Engineer: The binder covers a surface of a multidrug MFS transporter from Bacilli, where helices present hydrophobic patches bordered by charged side chains and largely polar loops.

The target sequence is: MIFVTVGTHEQQFNRLIMEIDQLKANGRIDDEVFIQTGYSDYEPKHCQWTKFVSFDEMTNYIEKSRIVITHGGPASFLSVLEKHKSPIVVPRKFEFDEHVNNHQFDFAKRIQERGYGIYLVDDIKDLSETIKNFSDTNEDFVSNNTQFIDQFKIIIKDLMRSK

The starting minibinder, 81 residues long, is: QKLKIMTIRKAIIELLDAYDEVENPEEFDVAEAFLEIAEANGGVDVFESDDGELHTVEEFAAYAKETKLTPYEFFDNFFIN

A model of the two together, with the target as the first chain:
Amino acid sequence: MIFVTVGTHEQQFNRLIMEIDQLKANGRIDDEVFIQTGYSDYEPKHCQWTKFVSFDEMTNYIEKSRIVITHGGPASFLSVLEKHKSPIVVPRKFEFDEHVNNHQFDFAKRIQERGYGIYLVDDIKDLSETIKNFSDTNEDFVSNNTQFIDQFKIIIKDLMRSK
Amino acid sequence: QKLKIMTIRKAIIELLDAYDEVENPEEFDVAEAFLEIAEANGGVDVFESDDGELHTVEEFAAYAKETKLTPYEFFDNFFIN
């Protein structure tokens, strides 16, 4: 199964939804496809879809799917990394009236450059090949930086003492 | 009577999502965003580190004001690559 999420941002993301539907229609995708379409008004003809899912439904789709395709919202693609899976990330773009800025590309690129296992798709035409060549990386998504916590405590102690 | 707890990890990820939605990144207030995240999650009292230490939401807001870290710098400082 392939799970696709476009998030809940109010601007349209039909560019991703239509491409996935087309790839399913022309046989480039053999998997069952489920698309969370959000506020986007294109209705897939060759994929299952719904507008919104609960947190538990989202978690279940991420865990069950061979491939998870997300928009560039940080929580969306980081949640896939938290499940030890490599997301395909398709950032929303300001120039296509999909978002209010280009932060989705900027943050996804930053994450990729730090060595996190994501597949960043900037040109939608690369999506088919990215799906075809998909392989999960065995990378950990790790937090709790001891140095951060130690510096945080020092700064907070000093702030509380000064008043 | 029980504290409402949220992980630091989740708080920083929600901070990144809030930042994703802004038109003017220069106007984004990280300290206020932590307070808003706590409220949106049912009135969170504390952020928990992965080793179980508890830190108040107000401490995180004060830390954000003092350091002037951006959301990306919060991510970079907390998450190990």

Analyst: All structures and binding changes here come from computational prediction, with nothing measured at the bench. Each variant is compared with the parent sequence, meaning the best design up to that point.

Engineer: What happens with Asp20→Thr in the binder's first helix, plus Asp50→Thr in a loop?

Analyst: Computed binding goes down. Asp20 hydrogen-bonds to the target's His99 and Gln104, and threonine loses those bonds. Thr50 likewise gives up a bond to target Ser143. Either loss could matter, since the mutations come together.

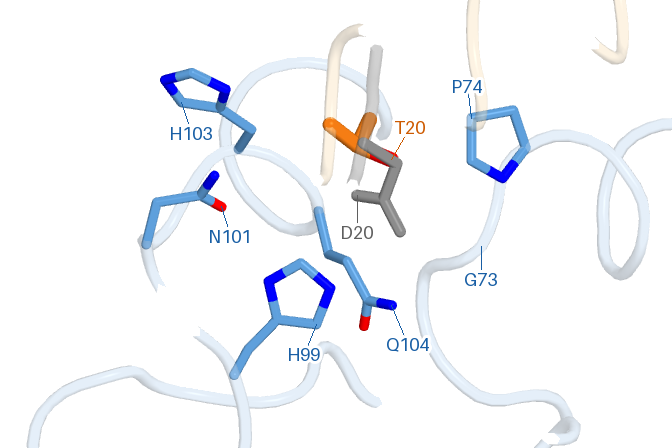
Asp20→Thr near target His99, Asn101 and Gln104, with the old side chain gray, the new one orange and target residues blue. Only one of the repeated predictions is pictured each time, with dashes for its possible hydrogen bonds; the description keeps to bonds found in a majority of the models.

Engineer: And Asp20→Thr paired with Phe75→Tyr, in the fourth helix?

Analyst: This variant is predicted to bind worse. The same Asp20 bonds disappear, and Tyr75 keeps the target's Leu78, Phe107 and Ile111 but loses Tyr116 and Phe141. A hydroxyl may fit this hydrophobic patch poorly, though its effect isn't isolated.

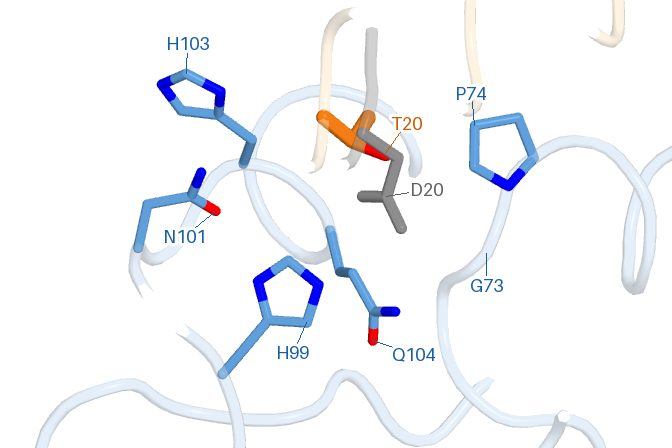
Asp20→Thr among target Pro74, His99, His103 and Gln104.

Engineer: What about Arg9→Phe, in the first helix?

Analyst: By the model, it is less likely to bind. Arg9 forms a salt bridge with the target's Glu82 and a hydrogen bond with its Ser143. Phenylalanine can make neither, and resting against target Leu78, Glu82 and Phe141 apparently doesn't compensate.

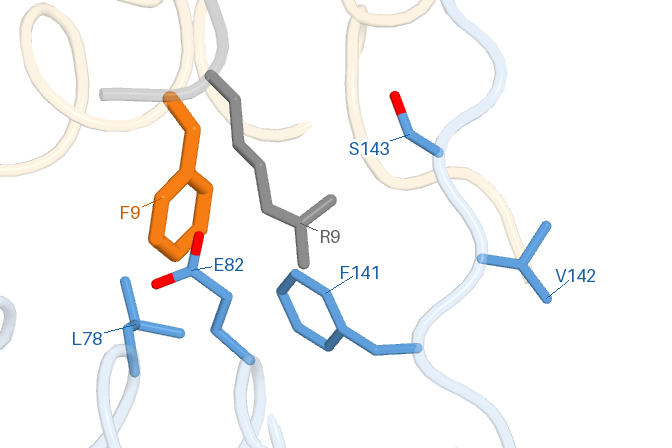
Arg9→Phe beside target Leu78, Glu82, Phe141 and Ser143.

Engineer: How do His55→Val in the third strand and Glu66→Tyr in the third helix fare?

Analyst: Computed binding goes up, and both enter the parent sequence. Val55 stays against target Phe152 while dropping histidine's contact with target Lys153. Tyr66 meets the target's Ile155 and Leu159, as glutamate does. An aromatic ring plausibly suits those nonpolar partners better than a charge, but either mutation could supply the gain.

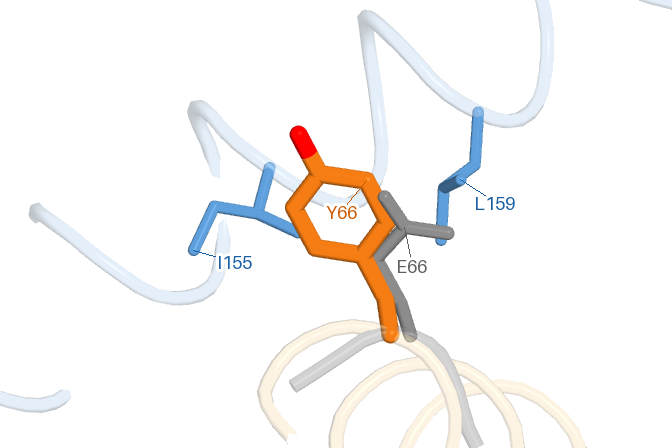
Glu66→Tyr next to target Ile155 and Leu159.

Engineer: What does Val22→Ser do, in the loop after the first helix?

Analyst: Predicted binding is about the same, so the parent sequence keeps valine. This position bonds to target Asn101 through its backbone, which serine can do too.

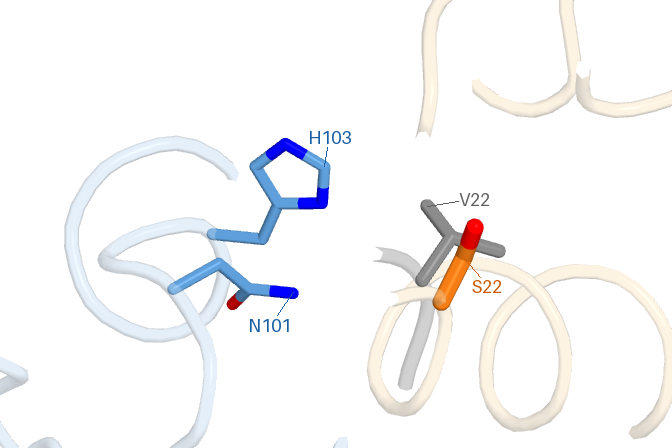
Val22→Ser near target Asn101 and His103.

Engineer: Next are two loop mutations, Asp50→Glu and Ile80→Ala.

Analyst: The pair is predicted to bind better and is carried forward. Glu50 preserves the hydrogen bonds to target Ser143 and Asn145. Ala80 keeps the backbone pairing with target Val142 and now also nestles against it, while binder Arg9 gains a bond to the backbone of target Phe141. A smaller side chain may let the binder's tail settle more easily, though the credit can't be divided.

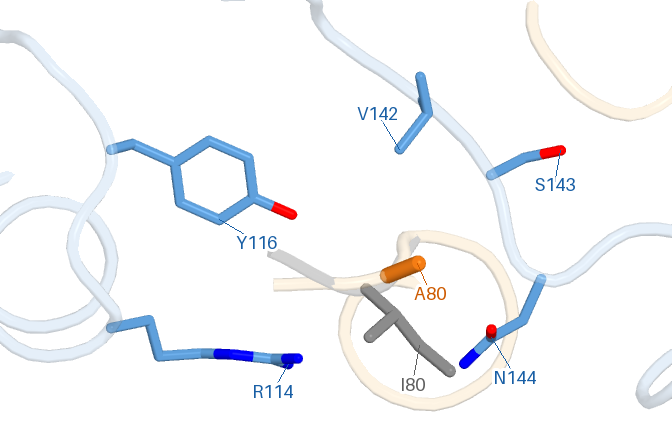
Ile80→Ala alongside target Tyr116, Val142 and Asn144.

Engineer: What follows from Arg9→Gly together with Phe75→Tyr?

Analyst: Computed binding falls sharply. Glycine makes no lasting contact, so the salt bridge to target Glu82 and the bond to target Phe141 vanish. It may also loosen the helix. Tyr75 retains most of phenylalanine's neighbours but loses target Tyr116, so both mutations may contribute.

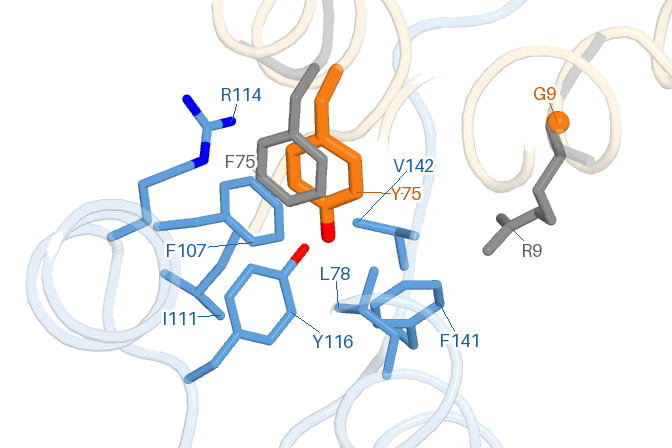
Phe75→Tyr and Arg9→Gly, with target Leu78, Phe107, Tyr116 and Phe141.

Engineer: And Ile13→Glu, in the first helix?

Analyst: That one is predicted to bind worse. Isoleucine lies against the target's Ala75 and Leu78. Glutamate loses the alanine contact and brings a negative charge close to target Glu82, which suggests repulsion.

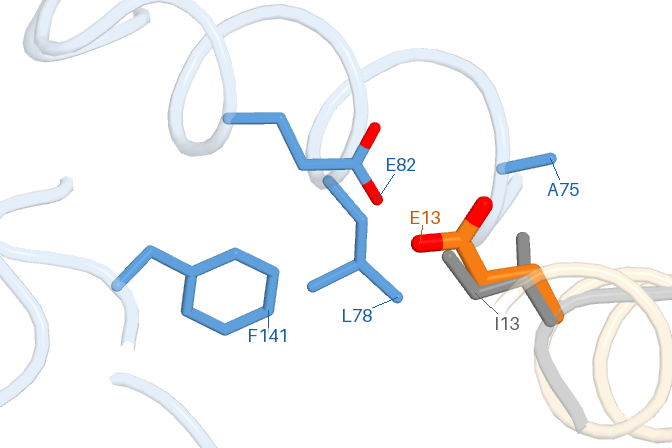
Ile13→Glu near target Ala75, Leu78 and Glu82.

Engineer: How about Asp51→Ala in a loop, combined with Phe75→Glu?

Analyst: The model makes this variant far less likely to bind. Of the hydrophobic cluster around binder Phe75, glutamate retains only target Phe107, although it gains a salt bridge to target Arg114. Ala51 also loses a hydrogen bond to target Asn145. Removing the ring from that cluster is a likely cause, but isn't tested alone.

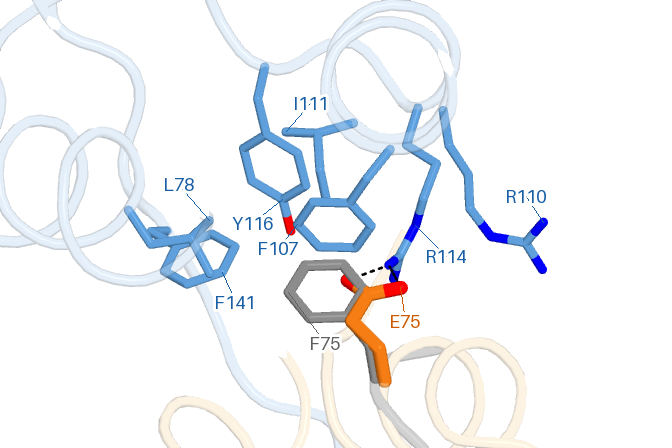
Phe75→Glu amid target Leu78, Phe107, Ile111 and Arg114.

Engineer: What if Val22→Ser comes with Phe60→Arg, in the third helix?

Analyst: Predicted binding is much worse, and the binder can't be placed reliably, so the new contacts are unknown. In the parent sequence, Phe60 sits against the target's Phe148 and Phe152. Since Val22→Ser alone changes little, the probable cause is putting a charge on that aromatic surface.

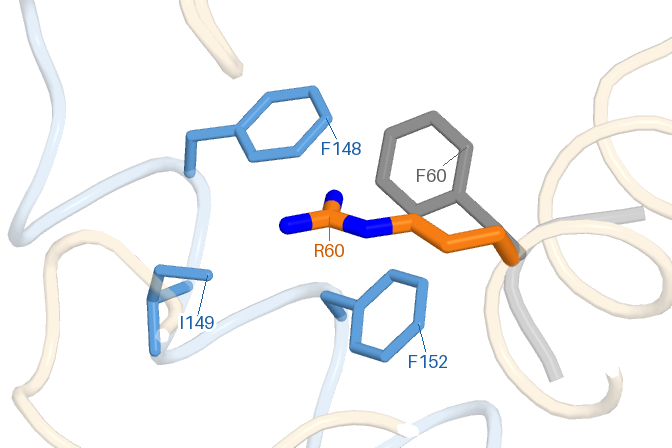
Phe60→Arg laid onto the parent sequence's pose, beside target Phe148, Ile149 and Phe152.

Engineer: What about Asn77→Arg in the fourth helix and Asn81→Gln at the chain's end?

Analyst: Computed binding holds roughly level, and neither is kept. Arg77 touches target Phe148 just as asparagine does. Gln81 stays against target Tyr116 but loses a bond to the backbone of target Arg114, with no evident net cost.

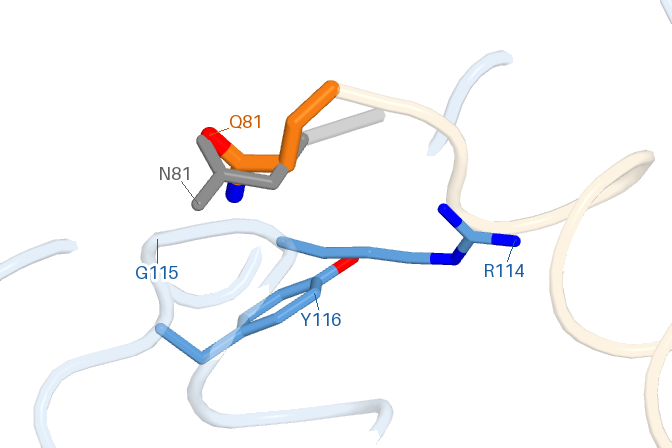
Asn81→Gln by target Arg114, Gly115 and Tyr116.

Engineer: How does Val22→Ser do alone on the current parent sequence?

Analyst: It is about as likely to bind, by the model, and isn't adopted. The backbone bond to target Asn101 persists. Binder Tyr19 loses its backbone bond to target His103, seemingly to little effect.

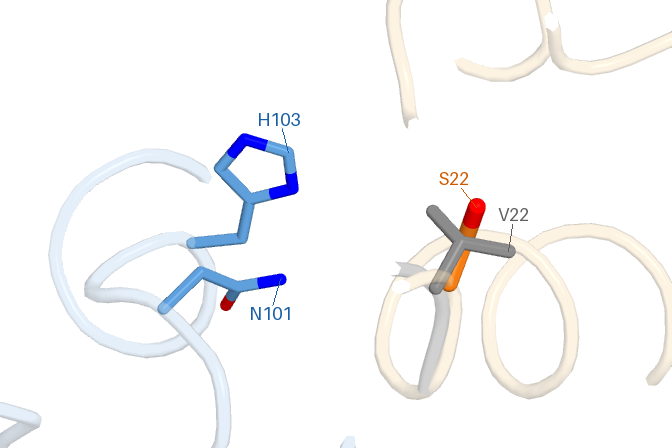
Val22→Ser with target Asn101 and His103.

Engineer: And Ala62→Leu, in the third helix?

Analyst: There is little change in computed binding, so alanine stays. Leucine reaches the target's Ile156 and Leu159, which alanine only grazes. The contacts don't explain why that added packing brings no gain.

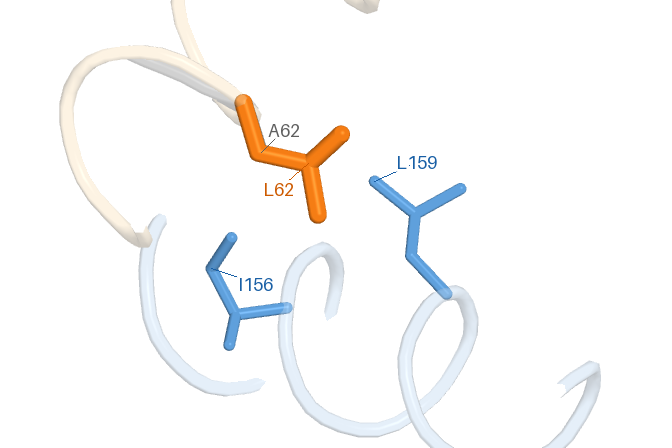
Ala62→Leu beside target Ile156 and Leu159.

Engineer: What comes of Arg9→Leu with Asp17→His, both in the first helix?

Analyst: Computed binding drops steeply. Leu9 still touches target Glu82 and Phe141, but without arginine's salt bridge or hydrogen bond. His17 loses aspartate's bond to the backbone of target Ala75. Nearby, binder Tyr19 lets go of target His103, so the pair may weaken anchoring along this helix.

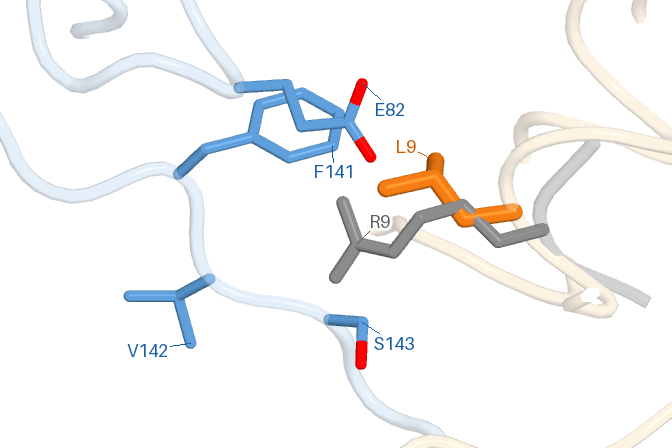
Arg9→Leu near target Glu82, Phe141 and Ser143.

Engineer: What does Ser49→Gly do, in the second strand?

Analyst: It is more likely to bind, by the model, and joins the parent sequence. Serine touches target Ile149, whereas glycine only brushes target Asn145. Binder Glu53 now meets both of them, hydrogen-bonding to the asparagine and giving up its salt bridge with target Lys153. Binder Glu50 trades its bond to target Ser143 for packing. Glycine may help by letting its neighbours rearrange.

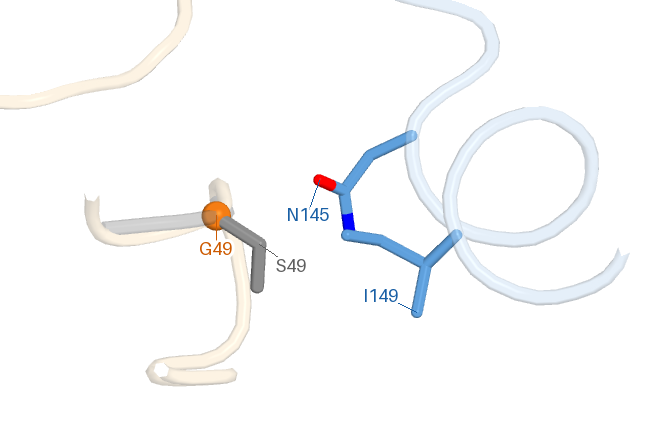
Ser49→Gly next to target Asn145 and Ile149.

Engineer: How about Glu50→Asp in the loop, with Tyr72→Phe in the fourth helix?

Analyst: Together they are predicted to bind worse. Phe72 keeps contact with target Phe107 and Arg110 but lacks the hydroxyl that bonds to the backbone of target His103. Asp50 regains a bond to target Ser143, yet reverses half of an earlier favorable pair. Either mutation could be responsible.

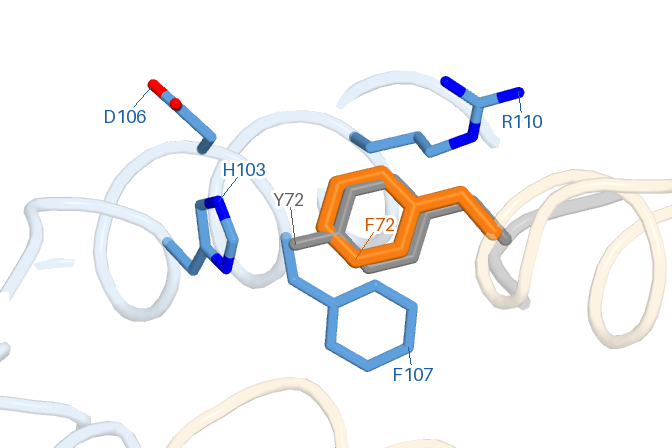
Tyr72→Phe among target His103, Phe107 and Arg110.

Engineer: And Ile13→Trp with Ala80→Ser?

Analyst: Computed binding declines. Trp13 leaves target Ala75 for the target's Leu78, Glu82 and Phe141, even hydrogen-bonding to the glutamate. Ser80, however, loses the backbone bonds to target Tyr116 and Val142. The loosened tail may outweigh the new contacts, or tryptophan may be too bulky.

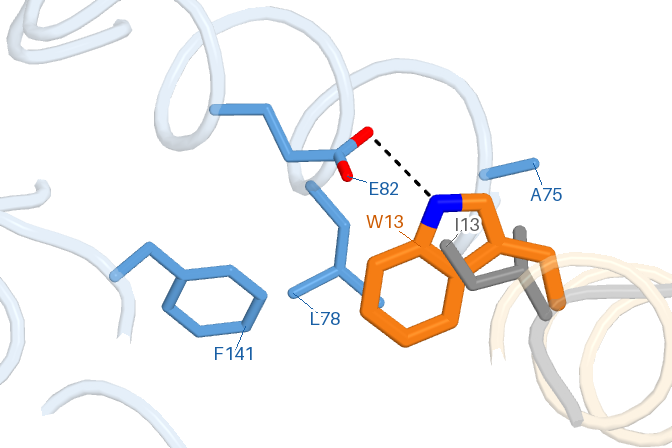
Ile13→Trp with target Ala75, Leu78, Glu82 and Phe141.

Engineer: What happens with Asp76→Trp, in the fourth helix?

Analyst: The variant is predicted to bind worse. Aspartate forms salt bridges with the target's Arg110 and Arg114. Tryptophan lies against both and against target Ile111, but its larger surface seems a poor substitute for a negative charge.

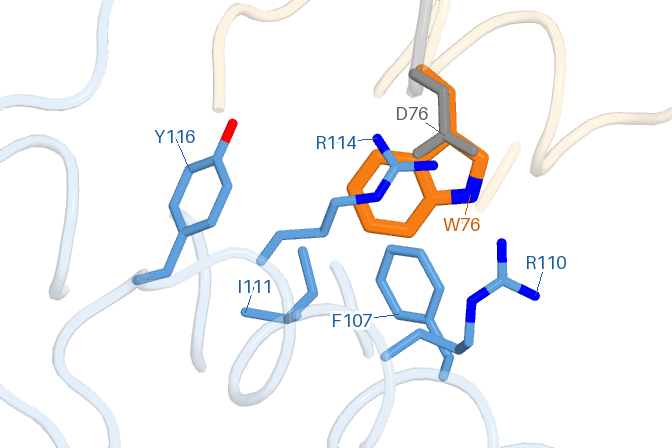
Asp76→Trp beside target Arg110, Ile111 and Arg114.

Engineer: Which design comes out best overall?

Analyst: The one carrying Ser49→Gly, Asp50→Glu, His55→Val, Glu66→Tyr and Ile80→Ala. It is predicted to bind far better than the starting design, and its interface is modelled with confidence.

Its sequence is: QKLKIMTIRKAIIELLDAYDEVENPEEFDVAEAFLEIAEANGGVDVFEGEDGELVTVEEFAAYAKYTKLTPYEFFDNFFAN

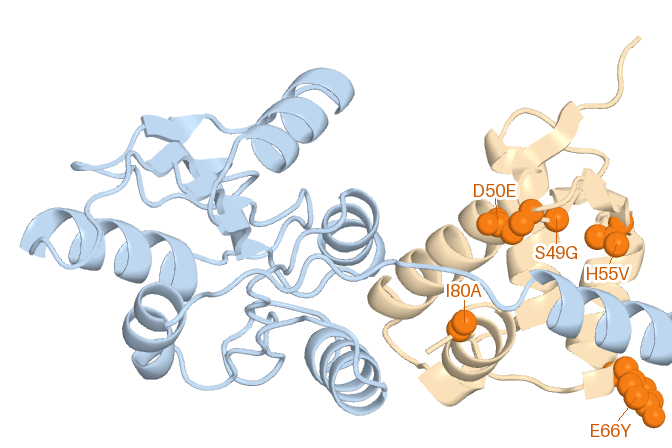
The whole final complex, with the target pale blue, the binder pale orange and side chains that differ from the start as orange spheres.

Engineer: So what does this target want from a binder?

Analyst: The predictions favor nonpolar cover on two patches. Binder Phe75 fits among the target's Leu78, Phe107, Ile111, Tyr116 and Phe141, with binder Ile13 nearby on target Ala75. The binder's Val55, Phe60, Tyr63 and Tyr66 cover the target helix running from Phe148 to Leu159.

Around those patches, they favor matched polar partners: arginine at binder position 9 for target Glu82, and aspartate at 76 for target Arg110 and Arg114. Hydrogen bonds from the binder's Asp17, Asp20 and Tyr72 also look worth keeping, though that evidence comes from paired mutations. Small residues suit the edge, with glycine at 49 and, alongside Glu50, alanine at 80.

They disfavor charges on the hydrophobic patches, an acid beside target Glu82, and swapping the salt bridges at binder positions 9 and 76 for hydrophobic bulk.